Engineer: How does an antibody grip a surface crowded with lysines and arginines, mixed with acids and a few aromatic and aliphatic side chains? That is the problem posed by this excisionase family DNA binding domain-containing protein from Thermoanaerobacterium.

The target sequence is: MALVYTTKEAAQLLKVDIKTIYKLKDEHKLQAVKVGSKILITEQSINSYLGIIPAKTENEIRLEEENKRLKEKLRQYERHLSQIKDEILKIDIKAV

The starting antibody Fv is: VH: EVQLQESGPSLVKPSQTLSLTCSVTGDSITNRSWSWIRKFPGNKLEYMGYINNNGNTKYHPSLKSRISITRDTSKNQYYLQLNSVTTEDTATYYCASGMPTVWGAGTTVTVSS VL: DIVLTQSPATLSVTPGDSVSLSCRASQSIEYGLHWYQQKSHESPRLLIKYVDDLESGIPSRFSGSGSGTDFTLSINSVETEDFGMYFCQQTDDEIPTFGGGTKLEIK

Folding the sequences together gives this model.
């Protein structure tokens, strides 16, 4: 789950009146999560509103590396299957 | 100044799909969040859902299985599709922007055999 | 869902009277409580936003107040143009809800 701020904290971060945070939330320019009666603004939406691109977390970096490994393994399997197909075609040609 | 105008059929048969269009002037549809609201006979208002500036949608839980809100940025229009309508869907439908601060003129849709 | 209960359902008054319309919420509302007016054959019009902020172009005879679960729309010296339906709305939830409305009518 993304880090969250209270509406008061979000107002302090953006240097605006607290009602401005409610306006931005209602216009869907900020994203909110409601826990009980408390409204919390997501850090991601504050950063997006400000034009800040967040740095990747260690988990995101790890997942990207694992994705690269899986894609490389998939490519190796595709190459191996292509080699098997080519060997099968050689047998068919010689038999005929 | 942003202006909103609903268009679509005034009569839909039960079990059919209600399809409405909202034409937007005065701003690009990608600059704001846009919503559909309906008013039933007896003056009950229901916020149906919205499509935000990124194209992401959120729907009233009671409608989630039947509703779709989409947009066409080249026409500056957004749409309501409500599947499997019943007479209980008879209402005046409004497109809106803000919380809403801006409302369309409204279009009355009757669901009747 | 936050349920908004408006009372009275109908309010009959003479122009010049001052009135208060009640909106009660099933759960506490922080700031997202708003008031709309809808006259016959018109779209709703925002009057008061975020409890007590008067919308631009709305006469100063309208005011809002309240906190928690109890909110009030006040009209000082009702004018003939004020007759119609009044709705409260909450936007603290991501999907807003509306009250059932109060009809303001001429006595």
């Amino acid at each position: 789950m993304a880090l969250v701020y209270t509406t008061k904290e979000a107002a302090q971060l953006l240097k605006v009146d607290i009602k401005t945070i409610y306006k931005l939330k209602d216009e869907h320019k900020l994203q909110a999560v409601k826990v009980g009666s408390k409204i919390l603004i997501t850090e991601q939406s504050i950063n997006s509103y400000l034009g800040i691109i967040p740095a990747k977390t260690e988990n995101e970096i790890r997942l990207e590396e694992e994705n690269k490994r899986l894609k490389e393994k998939l490519r190796q399997y595709e190459r191996h299957l292509s080699q098997i197909k080519d060997e099968i075609l050689k047998i068919d040609i010689k038999a005929v | 100044e942003v202006q909103l105008q609903e268009s679509g059929p005034s009569l839909v048969k039960p079990s059919q799909t209600l399809s409405l269009t909202c034409s937007v002037t005065g701003d690009s549809i990608t600059n704001r969040s846009w919503s559909w609201i309906r008013k039933f006979p007896g003056n009950k208002l229901e916020y149906m859902g919205y499509i935000n500036n990124n194209g992401n949608t959120k729907y009233h839980p009671s409608l989630k299985s039947r509703i779709s809100i989409t947009r066409d940025t080249s026409k500056n229009q957004y749409y309501l599709q409500l599947n499997s309508v019943t007479t209980e869907d008879t209402a005046t439908y409004y497109c809106a922007s803000g919380m809403p601060t801006v409302w369309g003129a409204g279009t009355t849709v009757t669901v009747s055999s | 869902d936050i349920v908004l209960t408006q009372s009275p359902a109908t309010l009959s008054v003479t122009p010049g009277d001052s009135v208060s319309l009640s909106c009660r919420a099933s759960q506490s509302i922080e700031y997202g409580l708003h008031w709309y007016q809808q006259k016959s054959h018109e779209s709703p019009r925002l009057l008061i936003k975020y409890v007590d902020d008067l919308e631009s172009g709305i006469p100063s005879r309208f005011s809002g107040s309240g906190s928690g679960t109890d909110f009030t729309l006040s009209i000082n010296s009702v004018e003939t143009e004020d007759f119609g339906m009044y709705f409260c709305q909450q936007t603290d939830d991501e999907i807003p809800t509306f009250g059932g409305g109060t009809k303001l009518e001429i006595k």

Analyst: Burying a charge costs hydration, so it generally needs a polar partner, while nonpolar patches need a close fit. All structures and binding effects here are computed predictions, not measurements. Numbering runs sequentially along each chain.

Engineer: The first step is S to D at light-chain position 28. What happens?

Analyst: Predicted binding is reduced. Either residue only grazes target S37, so the acid finds no partner. The antibody repositions: light-chain D92 gains a salt bridge to target K34, while light-chain E30 loses its hold on target I39. These contacts do not clearly explain the decline, and the starting sequence remains the working design.

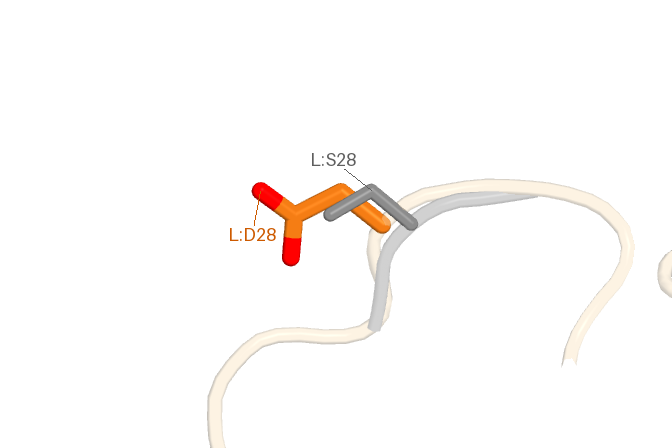
S to D at light-chain position 28, with the old binder overlaid on the new pose; close-ups show old side chains gray, new ones orange and target residues blue, though none is near enough here. Each close-up shows one of several predicted models, with close polar atoms joined by dashes; the description keeps to bonds found in a majority of the models.

Engineer: What about S to N at heavy-chain position 33, with E to F at light-chain position 30?

Analyst: Predicted binding is essentially unchanged, so neither is kept. Heavy-chain N33 still touches target H28 but lacks the serine's hydrogen bond. Light-chain F30 lies against target Y22, giving up the glutamate's hydrogen bonds to Y22 and the I39 backbone. The antibody shifts, and new heavy-chain contacts with target H28, R75 and S82 may compensate.

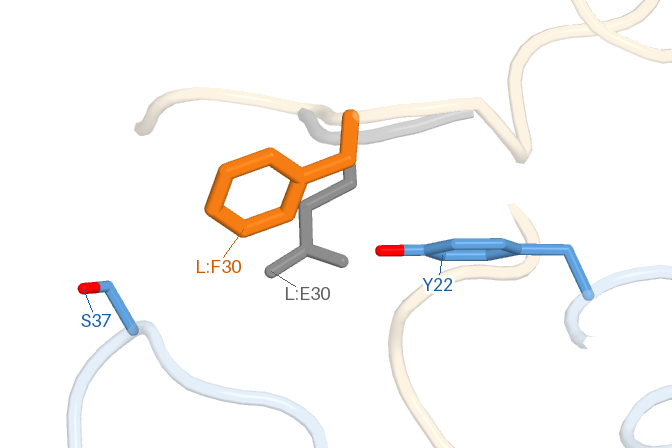
E to F at light-chain position 30 near target Y22 and S37, with the old binder overlaid on the new pose.

Engineer: And D to V at light-chain position 93?

Analyst: That is predicted to destabilize the complex, and it is dropped. The aspartate, in CDR-L3, forms a salt bridge with target K34. Valine touches that lysine in a shifted pose but cannot balance its charge, which probably explains the loss.

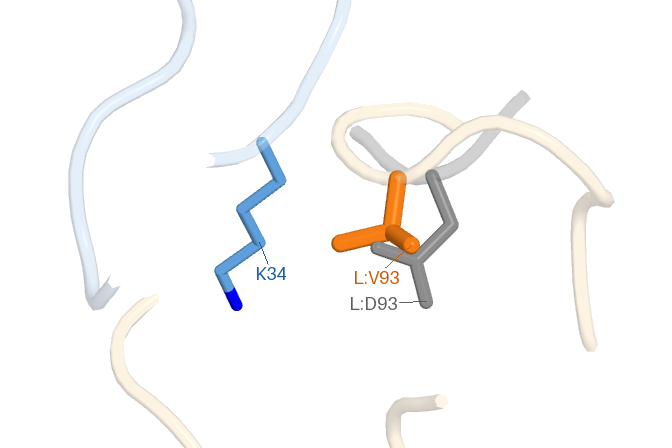
D to V at light-chain position 93 beside target K34, with the old binder overlaid on the new pose.

Engineer: Next comes S to V at heavy-chain position 33, with D to W at light-chain position 92.

Analyst: The modelled interface improves, and both edits enter the working design. Light-chain D92 rests against target I39 alone, whereas tryptophan spreads across K34, S37, K38 and I39. A broad ring plausibly suits the isoleucine and the lysines' hydrocarbon stems. Heavy-chain V33 trades a hydrogen bond to target H28 for packing against E27 and H28, and as the antibody resettles, heavy-chain N52 hydrogen-bonds to H28. Neither edit can be credited alone.

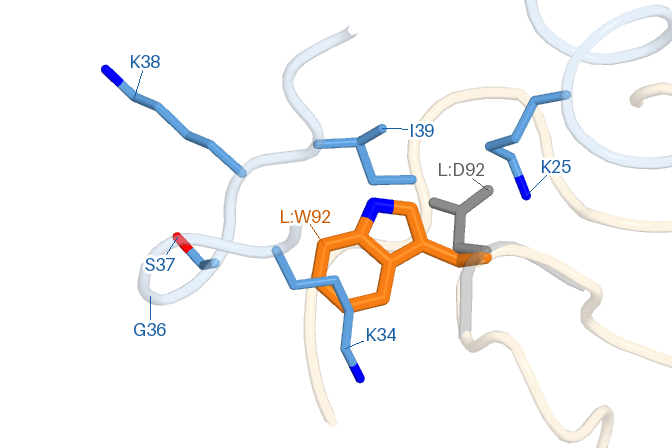
D to W at light-chain position 92 among target K25, K34, G36, S37, K38 and I39, with the old binder overlaid on the new pose.

Engineer: How does M to N at heavy-chain position 99 fare?

Analyst: It makes no real difference to predicted binding. This CDR-H3 methionine has no consistent contact with the target. Asparagine settles against target D26, apparently adding little, so methionine stays.

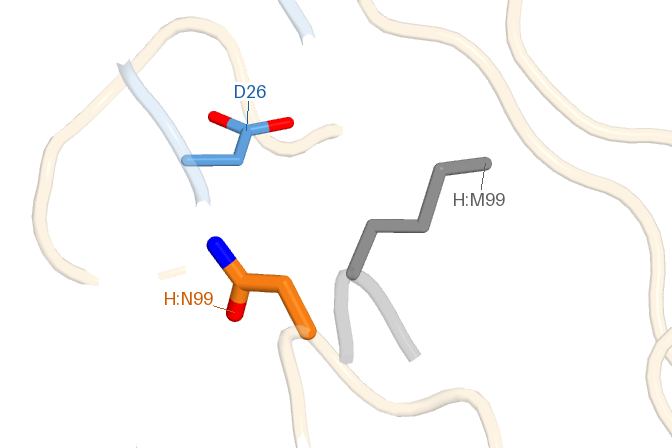
M to N at heavy-chain position 99, beside target D26.

Engineer: Take two light-chain edits, E to Y at position 30 and G to P at position 32.

Analyst: The pair performs about like the working design in silico and is set aside. Light-chain E30 hydrogen-bonds and leans against target Y22, which the new tyrosine only brushes. Proline reaches Y22 where glycine does not, so a loss and a gain may cancel.

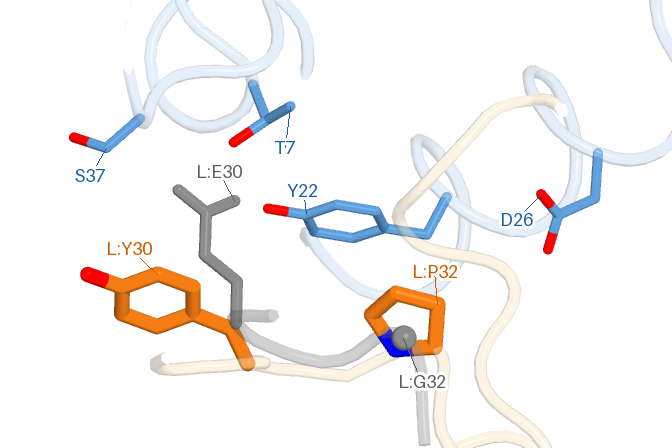
E to Y at light-chain position 30 and G to P at 32, with target T7, Y22, D26 and S37.

Engineer: What does D to R at light-chain position 93 do?

Analyst: Predicted binding is weaker, and aspartate stays. Arginine touches target S37 and hydrogen-bonds to its backbone, but replaces the salt bridge to K34 with a like charge nearby. Neighbouring contacts rearrange too. Together with the valine result, this suggests that the position needs its negative charge.

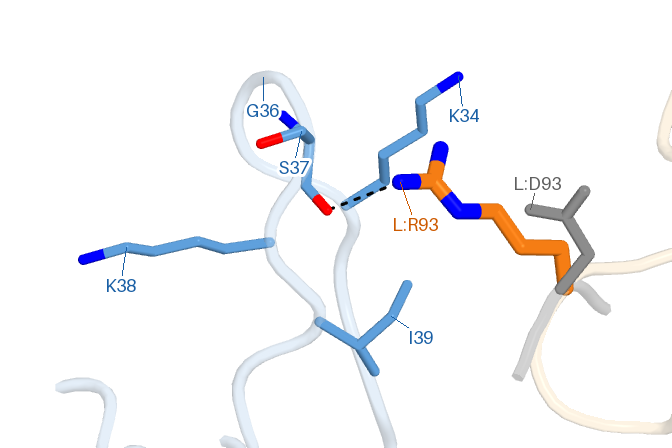
D to R at light-chain position 93, with target K34, G36, S37, K38 and I39.

Engineer: Now the heavy chain takes Y to F at position 50 and G to K at 55, and the light chain takes Y to S at both 31 and 50.

Analyst: The modelled interface deteriorates sharply, and all are discarded. No reliable pose emerges, so only the old contacts can be described. Light-chain Y31 covers target I18, K19 and Y22, while light-chain Y50 lies along K19, Y22 and K23 and hydrogen-bonds to D26. Serines would remove much of that surface. Heavy-chain Y50 touches target H28, and heavy-chain G55 sits near target R75, where lysine might be repelled. The blame cannot be divided.

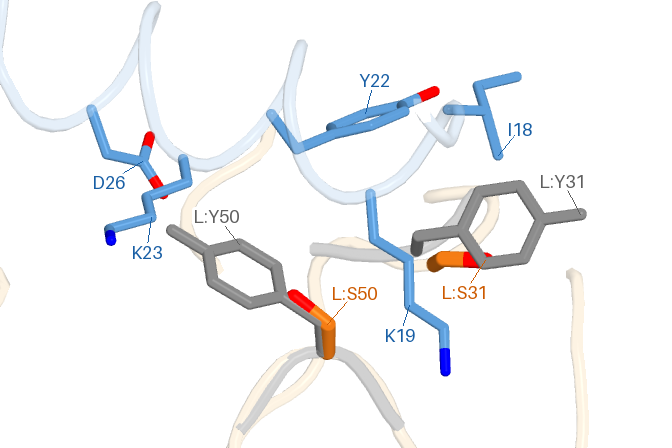
Y to S at light-chain positions 31 and 50, overlaid on the earlier design's pose, with target I18, K19, Y22, K23 and D26.

Engineer: What about G to I at light-chain position 32?

Analyst: It outperforms the working design in silico and is carried forward. Isoleucine rests against target Y22, probably filling space that glycine leaves open beside the ring. Light-chain E30 gains a hydrogen bond to target T7, while light-chain Y31 lets go of I18 and K19. Proline also reaches Y22 without a net gain, but its accompanying edit clouds that comparison.

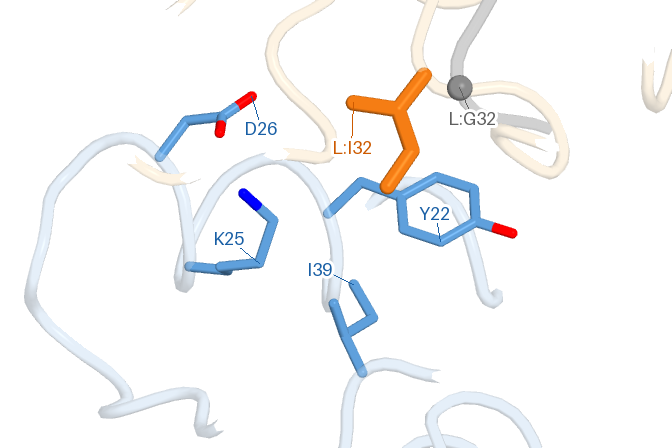
G to I at light-chain position 32, with target Y22, K25, D26 and I39.

Engineer: Then come N to F at heavy-chain position 53 and T to S at heavy-chain position 101.

Analyst: Predicted binding holds level, so neither is adopted here. Phenylalanine sits against target H28, which asparagine only skims, but the closer contact brings no evident benefit. Neither residue at 101 consistently meets the target.

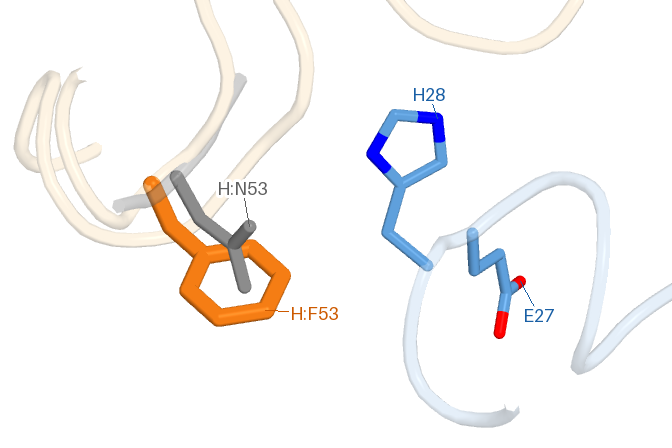
N to F at heavy-chain position 53, near target E27 and H28.

Engineer: And G to N at heavy-chain position 55, with Y to F at light-chain position 50?

Analyst: Predicted binding is far weaker, and both are dropped. Light-chain F50 keeps the ring contacts with target K19, Y22 and K23, but the hydrogen bonds to D26 and the Y22 backbone disappear along with the hydroxyl. Heavy-chain N55 loses the glycine's backbone hydrogen bond to target R75 and only grazes K68. Depriving D26 of a donor is a plausible cause, though either edit could contribute.

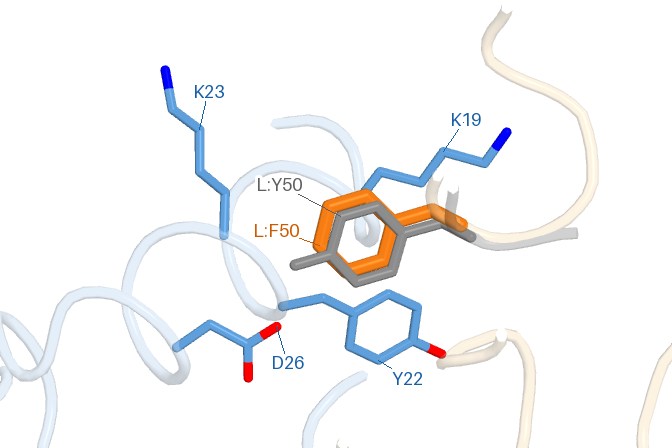
Y to F at light-chain position 50, with target K19, Y22, K23 and D26.

Engineer: In the heavy chain, what about Y to W at position 50 and G to L at position 55?

Analyst: The modelled interface neither improves nor deteriorates, and the working design stands. Tryptophan meets target H28 as tyrosine does. Leucine retains the backbone hydrogen bond to target R75 and adds contact with K68 and E72, but heavy-chain R71 loses its salt bridge to E72, perhaps offsetting that. Position 55 evidently can accommodate a side chain.

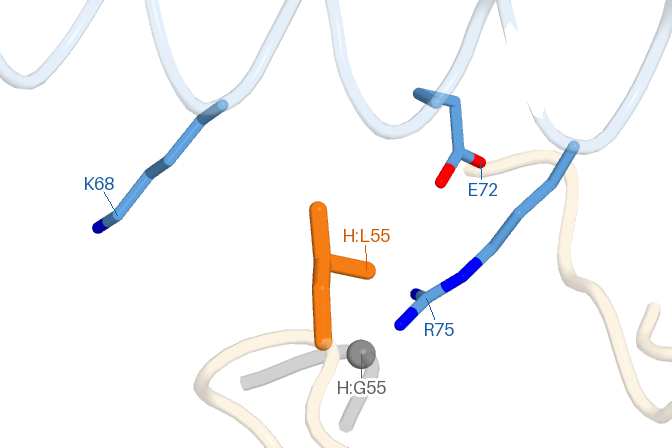
G to L at heavy-chain position 55, with target K68, E72 and R75.

Engineer: The next step combines heavy-chain N to F at position 53, M to N at 99 and T to S at 101 with light-chain Y to M at 31.

Analyst: The set is predicted to stabilize the complex, and all of it joins the working design. Heavy-chain F53 again meets target H28, N99 meets target D26, and S101 stays clear. Light-chain M31 only brushes target K19 and Y22, where tyrosine presses against Y22. Light-chain E30 gains packing against target T7, and light-chain W92 a backbone hydrogen bond to target K25. The heavy-chain edits are neutral in earlier steps, so methionine may let its neighbours settle better, but it is never tested alone and the edits may cooperate.

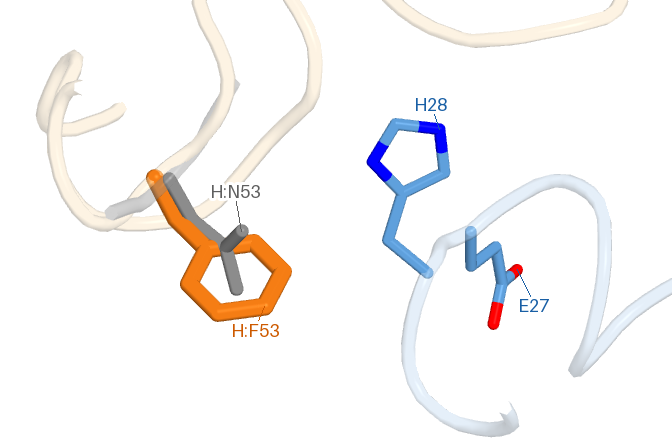
N to F at heavy-chain position 53, shown with target E27 and H28.

Engineer: What follows from I to Y at heavy-chain position 51?

Analyst: Predicted binding stays much the same, and isoleucine is retained. It makes no lasting target contact, and tyrosine only just reaches target E72 and R75, probably too lightly to matter.

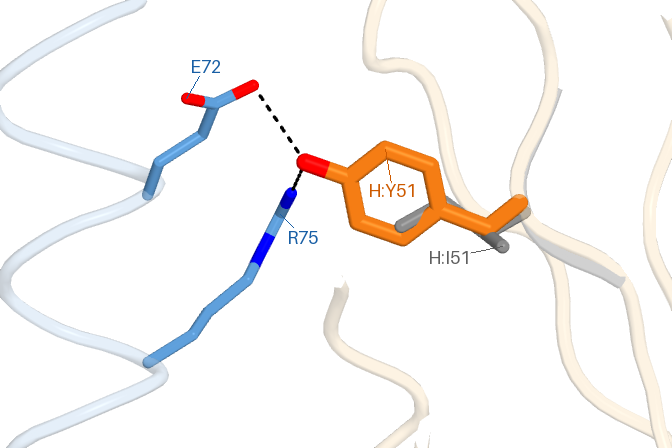
I to Y at heavy-chain position 51, near target E72 and R75.

Engineer: And F to L at heavy-chain position 53, with P to H at heavy-chain position 100?

Analyst: The pair ties with the working design in silico and is not kept. Leucine merely skims target E27 and H28, loosening the phenylalanine's contact with H28, and histidine loses the proline's faint touch on target D26. Contacts with target K25, D26 and R79 also fade elsewhere. Why these losses cost so little is unclear.

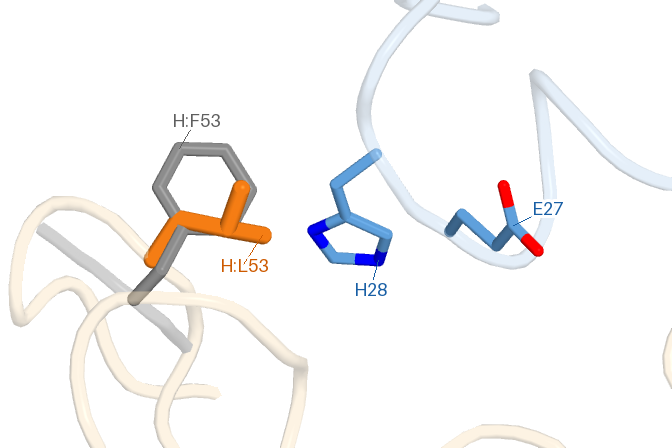
F to L at heavy-chain position 53, near target E27 and H28.

Engineer: What about N to L at heavy-chain position 52?

Analyst: Predicted binding is about unchanged, so asparagine stays. Leucine replaces a hydrogen bond to target H28 with nonpolar contact, while heavy-chain V33 and F53 lose touch with that histidine. Heavy-chain N99 gains a hydrogen bond to the target D26 backbone, which may balance the exchange.

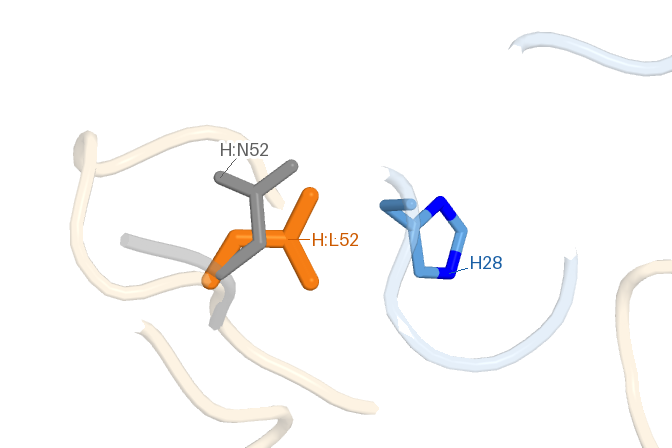
N to L at heavy-chain position 52, beside target H28.

Engineer: Which design is best overall?

Analyst: It is the one carrying heavy-chain V33, F53, N99 and S101 with light-chain M31, I32 and W92. Its predicted binding is far stronger than the starting antibody's, and its interface is modelled with confidence.

Its sequence is: VH: EVQLQESGPSLVKPSQTLSLTCSVTGDSITNRVWSWIRKFPGNKLEYMGYINFNGNTKYHPSLKSRISITRDTSKNQYYLQLNSVTTEDTATYYCASGNPSVWGAGTTVTVSS VL: DIVLTQSPATLSVTPGDSVSLSCRASQSIEMILHWYQQKSHESPRLLIKYVDDLESGIPSRFSGSGSGTDFTLSINSVETEDFGMYFCQQTWDEIPTFGGGTKLEIK

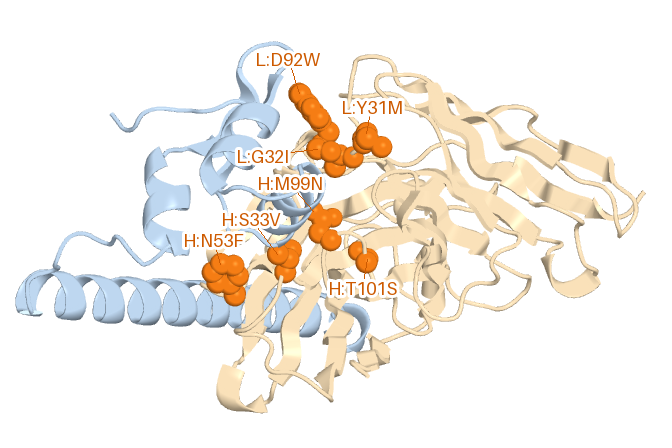
The whole final complex, with the target pale blue, the binder pale orange and side chains that differ from the start as orange spheres.

Engineer: So what does this target want from a binder?

Analyst: The predictions favor a light chain that pairs the target's charges and covers the nonpolar surface between them. Light-chain Y50 offers a ring for target K19, Y22 and K23 and a hydroxyl for D26, which light-chain T91 also hydrogen-bonds. An acid belongs at light-chain 93, facing target K34. Light-chain D52 and D53 likewise pair with target K19, though neither is varied. Isoleucine at light-chain 32 suits target Y22, and tryptophan at light-chain 92 spans target K34 to I39, although its benefit is seen only alongside heavy-chain V33.

The heavy chain surrounds target H28 through positions 33, 50, 52 and 53, where several side chains seem acceptable. Its G55 backbone and framework residues, including R71, hold the target helix from E72 to D86.

The predictions argue against valine or arginine at light-chain 93 and aspartate at light-chain 28. They also caution against replacing light-chain Y50, since both variants lacking it fare far worse, albeit with other edits present. Extra contact alone often brings no predicted gain, especially when it comes at the expense of a salt bridge or hydrogen bond.